# Side-chain changes at a nanobody interface with a TlpA family reductase

The surface covered by the nanobody in this study consisted of a short stretch of helix and several neighbouring loops on a TlpA family protein disulfide reductase from Thiotrichales. It combined aliphatic side chains, a proline and exposed loop backbone with polar and acidic groups.

Target sequence: MLVKLFSLAKTLFLSIITATVLSTAANAFTDFDSKQTTIEDEIGNGKWTIVEVWASDCGACRAHMPDMVKFDGKLDNVRVLGIALDGQPGKAAAQDMIDEYKMPFKNILSNPIEMNAWMELNAEEGLIGTPTFMIFNPEGKLTALQPGILPTTSLVKYIEANS

Starting nanobody (VHH) sequence: QVQLVETGGGLVQPGGSLRLSCTASGFTFSRYFMTWYRQAPGKQRELVAVIGQSGILTNYTDSVRGRFTISRDNTKNMVYLQMNSLKPEDTAVYYCNVLSGTSWGQGTQVTVSS

Computed backbone of the complex, before any changes:
Amino acid sequence: MLVKLFSLAKTLFLSIITATVLSTAANAFTDFDSKQTTIEDEIGNGKWTIVEVWASDCGACRAHMPDMVKFDGKLDNVRVLGIALDGQPGKAAAQDMIDEYKMPFKNILSNPIEMNAWMELNAEEGLIGTPTFMIFNPEGKLTALQPGILPTTSLVKYIEANS
Amino acid sequence: QVQLVETGGGLVQPGGSLRLSCTASGFTFSRYFMTWYRQAPGKQRELVAVIGQSGILTNYTDSVRGRFTISRDNTKNMVYLQMNSLKPEDTAVYYCNVLSGTSWGQGTQVTVSS
């Protein structure tokens, strides 16, 4: 009875490194009633979505906000979405700014770390600062990203040129 | 050309403190959120803290929250990291940058060991 020793097992080790990041991202984006939400739920709904990323300590955001308040609702096929980067510690200051400017549009509360992570993944660009504008078409595709103030007349022209 | 120069690292015992400094040039510093990153040996670089343009808005990863404080001085183009209650797991090379920046300084080594 001959026992053949096989000295070579061809083993293809596919090292699948599944980087399962157990994210606490459940708190990354909330509405101002403390309910979890996502940016994805607010885009791709048949309208252009103009996202303004802002913070309550942002002077340029404050200076431009009256124009965004007037802009919201001007075009039937366009809506505005605010994202406040104040985080949970700054939620009250963000709410105070929403109330001060009588913002007529929905706002999401986030923070700079989570907003940057979302942008790197979904926009392939990082967050520079505030304000930052992201323009999503009616299908929910990002079509423009603008760090800094974006004049509302430029927004109208951009949407008209791409509709 | 973006330049970032980190200083203030060193060897410290657990429970100790260090203050890191970063001098930035080659961009309009006051228009950018600034960050501290760290990289431990054999690990990917990770974001630690971020500060908004005015210096009021700050955010931290959970592992450093309550122990580290980020600050900035826009008149000097500097960002700082005050590191208190240091732990061995804080041992890394620390880098400042903008969020998602691609230009890196040499960093400053922080070693927390008894």

Residues were numbered sequentially along each chain, without an antibody numbering scheme. On the target, the helix presented P112, I113 and N116, and the loops supplied D57, L85, N111 and the segment from G126 to T130. All structures were computed and all effects were judged by comparing predicted interfaces, so nothing was measured. Each mutant was made from, and compared with, the best design up to that point, termed the incumbent.

## 1. Q53N and I56Y

The mutant combining Q53N and I56Y in CDR2 was predicted to bind far more weakly than the starting design. Binder Q53 had rested against target G129 and hydrogen-bonded to the backbone and side chain of T130, while binder I56 had lain against target D57. The mutant could not be placed reliably on the target. A shorter amide may have failed to reach T130, or the tyrosine may have crowded D57, but the effects were not separated.

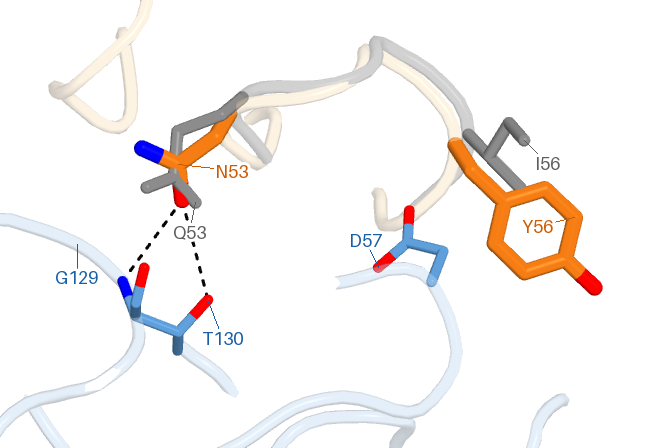
Q53N and I56Y beside target D57, G129 and T130, with old side chains in gray, new ones in orange and target residues in blue. In every panel, a dashed line is a polar contact in that particular model; a bond that most other predictions lack is treated as absent in the text.

## 2. S100Y

Predicted binding was much weaker with S100Y in CDR3. The serine had formed hydrogen bonds with target N116 and E120, whereas the tyrosine leaned on G126 instead. Its hydroxyl probably lay too far from the binder backbone to serve the same partners, and serine was kept.

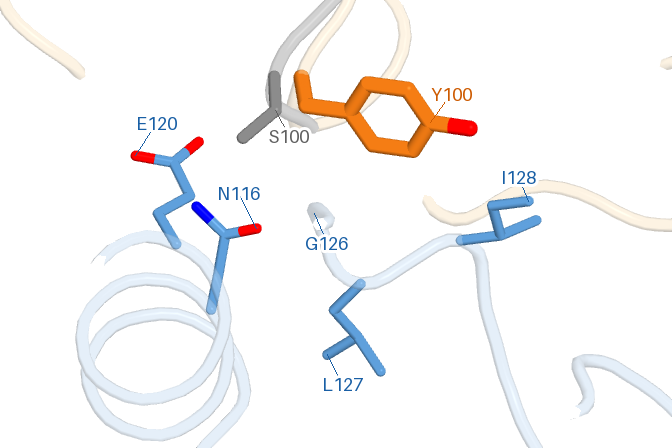
S100Y with target N116, E120 and G126 to I128.

## 3. F33N

The CDR1 change F33N was predicted to destabilize the complex severely. The phenylalanine had contacted target L85, P112, L127 and G129, and its backbone had hydrogen-bonded to that of I128. No trustworthy arrangement emerged for the mutant. A small polar amide presumably could not replace the ring on this largely nonpolar surface.

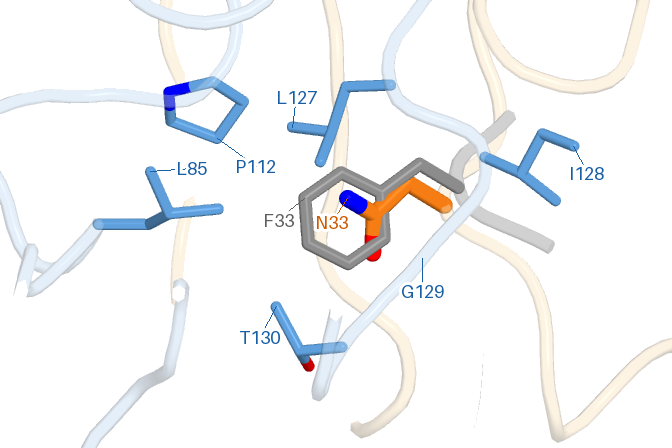
F33N among target L85, P112 and L127 to T130.

## 4. V50F

With V50F in CDR2, the nanobody was predicted to bind much more weakly. The valine had sat against P112 and I113 of the target helix. The mutant's binding geometry was uncertain, but a plausible reading was that a space suited to valine could not take an aromatic ring.

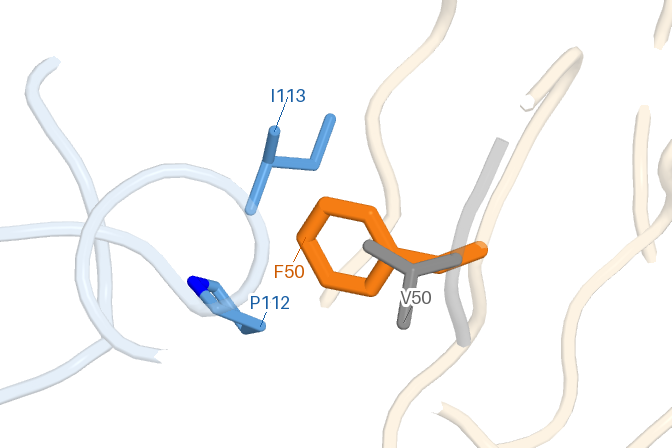
V50F next to target P112 and I113.

## 5. S54L and L99Y

Together, S54L in CDR2 and L99Y in CDR3 made predicted binding far weaker. Binder S54 had hydrogen-bonded to target D57, and binder L99 had contacted target N116 and L127. Leucine removed a hydroxyl beside a carboxylate, while tyrosine added bulk and a hydroxyl beside a partly nonpolar patch. Either could have been costly, and there was no dependable model of the new contacts.

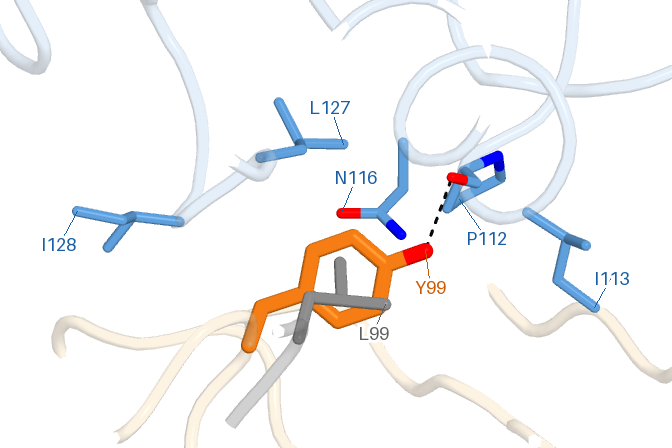
L99Y with target P112, I113, N116, L127 and I128.

## 6. S54G

The S54G mutant was predicted to bind more weakly. Glycine only grazed target D57, to which the serine had been hydrogen-bonded. This suggested that the small hydroxyl was a useful partner for the acidic side chain.

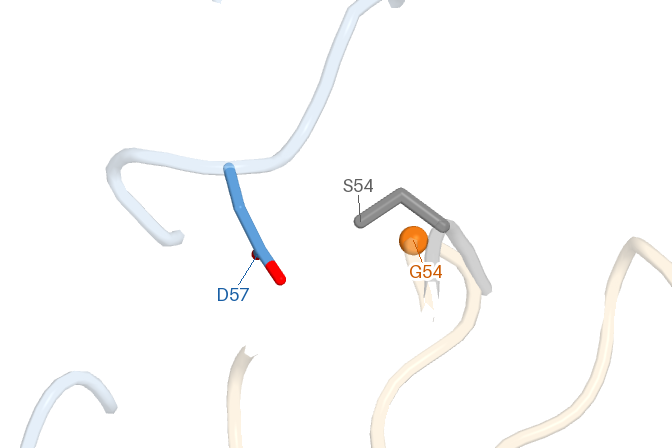
S54G opposite target D57.

## 7. F33H

A large loss of predicted binding followed F33H. The phenylalanine had bridged target L85, P112 and the loop around L127, but the histidine mutant had no well-defined position on the target. Histidine is aromatic yet smaller and more polar, so a ring alone appeared insufficient here. The starting design remained the incumbent.

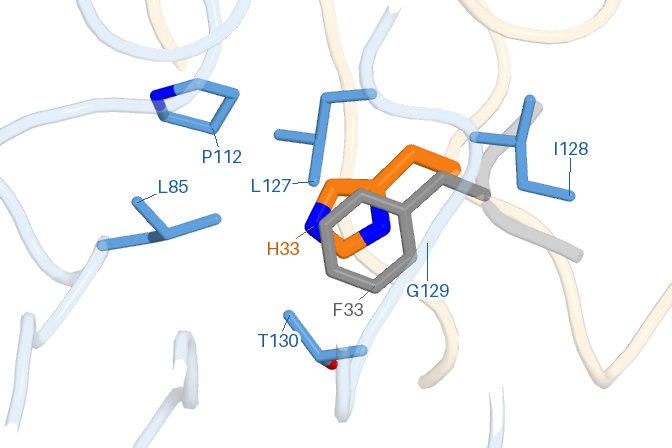
F33H surrounded by target L85, P112 and L127 to T130.

## 8. R31E

Reversing a CDR1 charge with R31E was predicted to stabilize the complex, and this mutant became the incumbent. Arginine and glutamate alike made only marginal contact with target I128 and G129, so the contacts did not explain the gain. Longer-range electrostatics or an effect on loop shape remained possibilities.

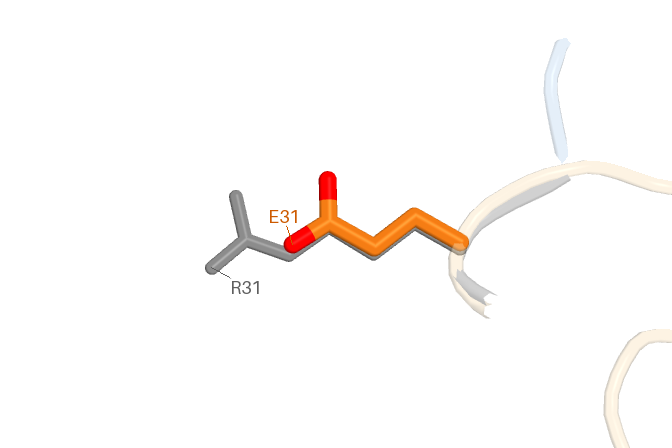
R31E on the binder, with no target residue near enough to be drawn.

## 9. N59S

Predicted binding became stronger when N59S was added in CDR2, and the change was carried forward with R31E. The asparagine had touched target N111, P112 and I113. Serine gave up N111 but stayed against P112 and I113. With no new contact to account for the gain, the smaller side chain may simply have fitted more comfortably at the start of the helix.

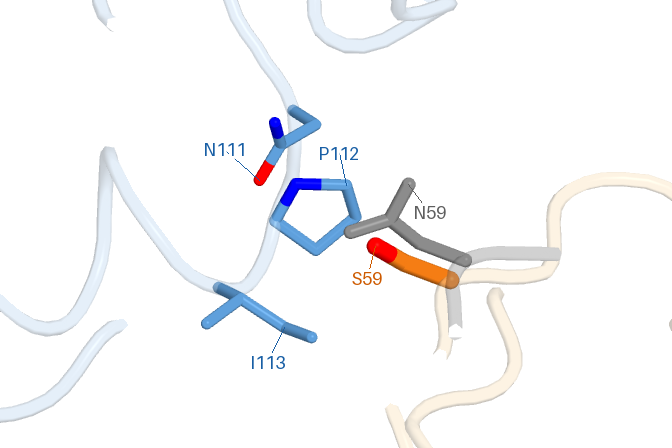
N59S alongside target N111, P112 and I113.

## 10. S100G

S100G was predicted to destabilize the complex greatly and was discarded. In this incumbent, the serine hydrogen-bonded to target E120, while glycine merely brushed N116, E120, G126 and L127. Loss of that bond was a likely cause, perhaps compounded by greater flexibility in CDR3.

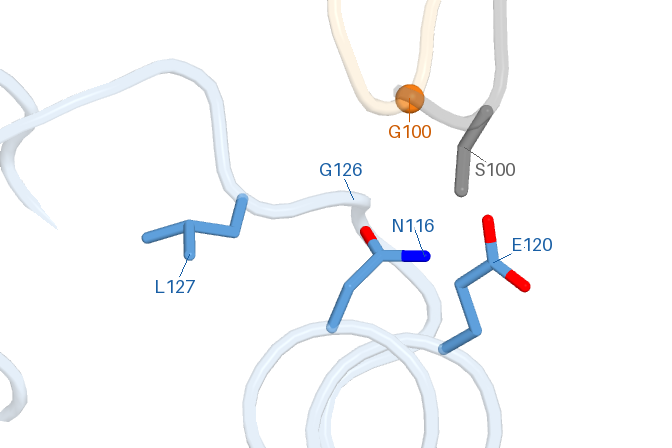
S100G near target N116, E120, G126 and L127.

## 11. I56G and L99F

The mutant carrying I56G in CDR2 and L99F in CDR3 was predicted to bind more tightly, and both changes entered the incumbent. Where binder I56 had pressed a hydrocarbon side chain against target D57, G56 offered a backbone hydrogen bond, a more natural match for a polar residue. Binder F99 kept the leucine's partners, target N116 and L127, and may have covered them more fully. Neither change was tested alone, so the gain could be assigned only to the pair.

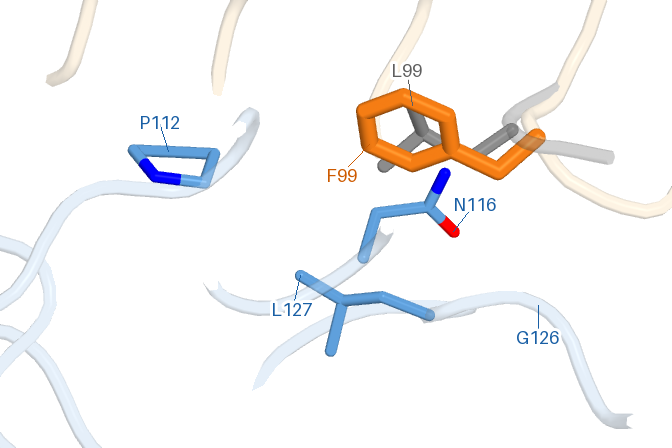
L99F with target P112, N116, G126 and L127.

## 12. Q53T

Relative to the new incumbent, Q53T left predicted binding far weaker. The glutamine's contact with target G129 and its hydrogen bonds to T130 disappeared, and threonine found no consistent partner. Although polar, threonine was probably too short to span the gap, an explanation also compatible with the earlier mutant containing Q53N.

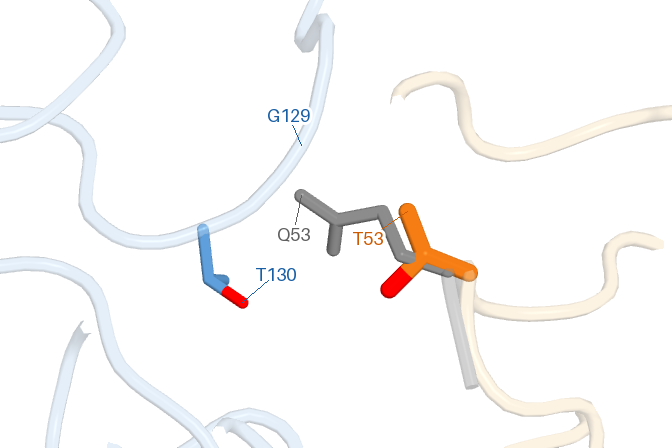
Q53T facing target G129 and T130.

## 13. F99V

The nanobody was predicted to bind more weakly with F99V. Valine retained target L127 but exchanged the contact with N116 for one with G126, and binder F33 gained packing against target I128. These additions apparently did not make up for the larger side chain, which had reached from the target loop to the helix. Phenylalanine was retained.

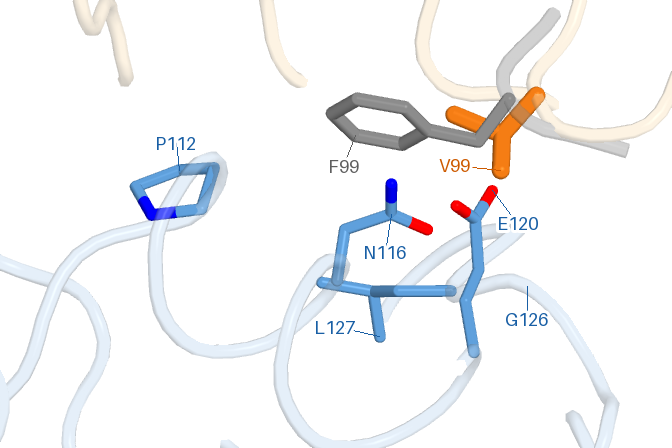
F99V among target P112, N116, E120, G126 and L127.

## 14. V50W

V50W was predicted to destabilize the complex substantially. The valine's fit against target P112 and I113 gave way to a model too uncertain to interpret. As with V50F, the result suggested that there was little room between this part of the nanobody and the helix.

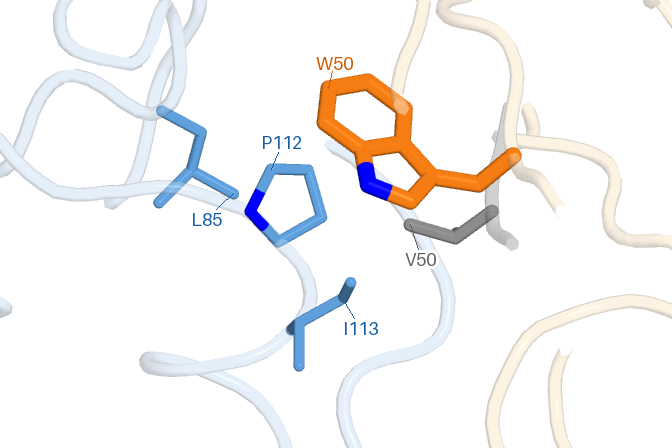
V50W beside target L85, P112 and I113.

## 15. S100H

Predicted binding was essentially unchanged by S100H, and the incumbent stood. By this stage the serine no longer hydrogen-bonded to target E120 and only skimmed G126. Histidine settled against target E125 and G126, while binder F33 lost its contact with target T130, so gains and losses may have cancelled. The costly tyrosine and glycine changes had been made in designs where S100 still formed hydrogen bonds, which could explain the contrast.

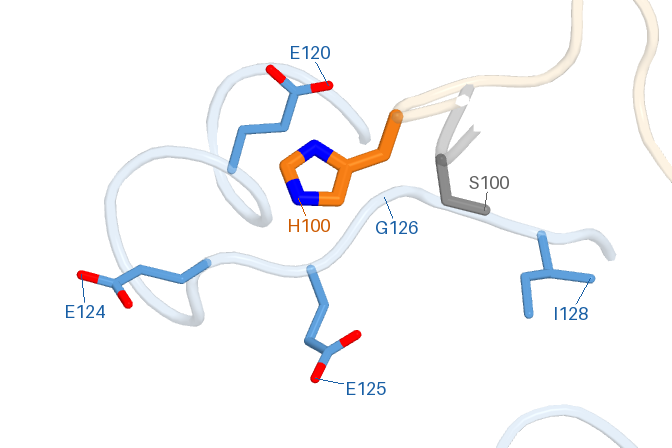
S100H with target E120, E124, E125, G126 and I128.

## 16. F33L and V50A

Combining F33L with V50A gave a mutant predicted to bind far more weakly. Binder L33 kept target P112, G129 and the backbone hydrogen bond with I128, but lost L85, L127 and T130. Binder A50 scarcely reached target P112 and I113. Elsewhere, binder S59 gained a hydrogen bond to target N111, and binder F99 came against target P112. Shrinking both side chains probably left the nonpolar centre underfilled, although the share due to each was unknown.

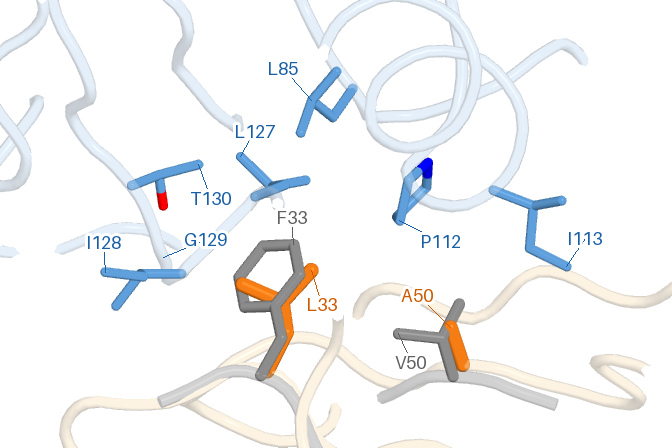
F33L and V50A with target L85, P112, I113 and L127 to T130.

## The resulting design and the target's preferences

The best design was mutant 11, which carried R31E, I56G, N59S and L99F. It was predicted to bind far more tightly than the starting nanobody, and its interface was modelled with confidence.

Final nanobody sequence: QVQLVETGGGLVQPGGSLRLSCTASGFTFSEYFMTWYRQAPGKQRELVAVIGQSGGLTSYTDSVRGRFTISRDNTKNMVYLQMNSLKPEDTAVYYCNVFSGTSWGQGTQVTVSS

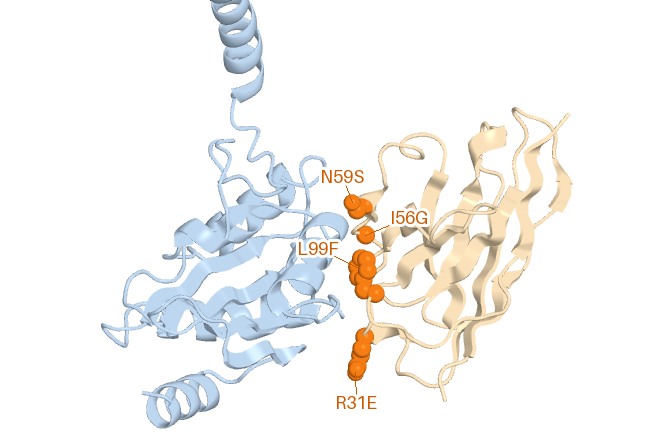
The whole final complex, with the target in pale blue, the binder in pale orange and side chains that differ from the start as orange spheres.

The predictions favored a closely fitted nonpolar centre. Binder position 33 was best served by phenylalanine, which spanned target L85, P112 and the L127 to T130 loop while pairing its backbone with I128. Binder position 50 suited a compact valine against target P112 and I113. Around them, binder Y32 contacted target I128, framework L47 contacted target I113, and binder L57 contacted target L85, D86 and P112, although these positions were never varied. At binder position 99, phenylalanine was preferred to valine for reaching both target N116 and L127.

At the polar margins, the predictions favored a long glutamine at binder position 53 to reach target T130, and a small serine at 59 beside the helix. Target D57 was met by the hydroxyl of binder S54 and the backbone of binder G56 and L57. Serine was worth keeping at binder position 100 wherever it hydrogen-bonded to target E120, and glutamate was preferred to arginine at binder position 31 for reasons that remained unclear.

The binder changes to avoid, according to the predictions, were smaller, more polar residues at 33, aromatic bulk at 50, shrinking 33 and 50 together, shortening the side chain at 53, and removing a serine hydroxyl that was engaged with an acidic residue of the target.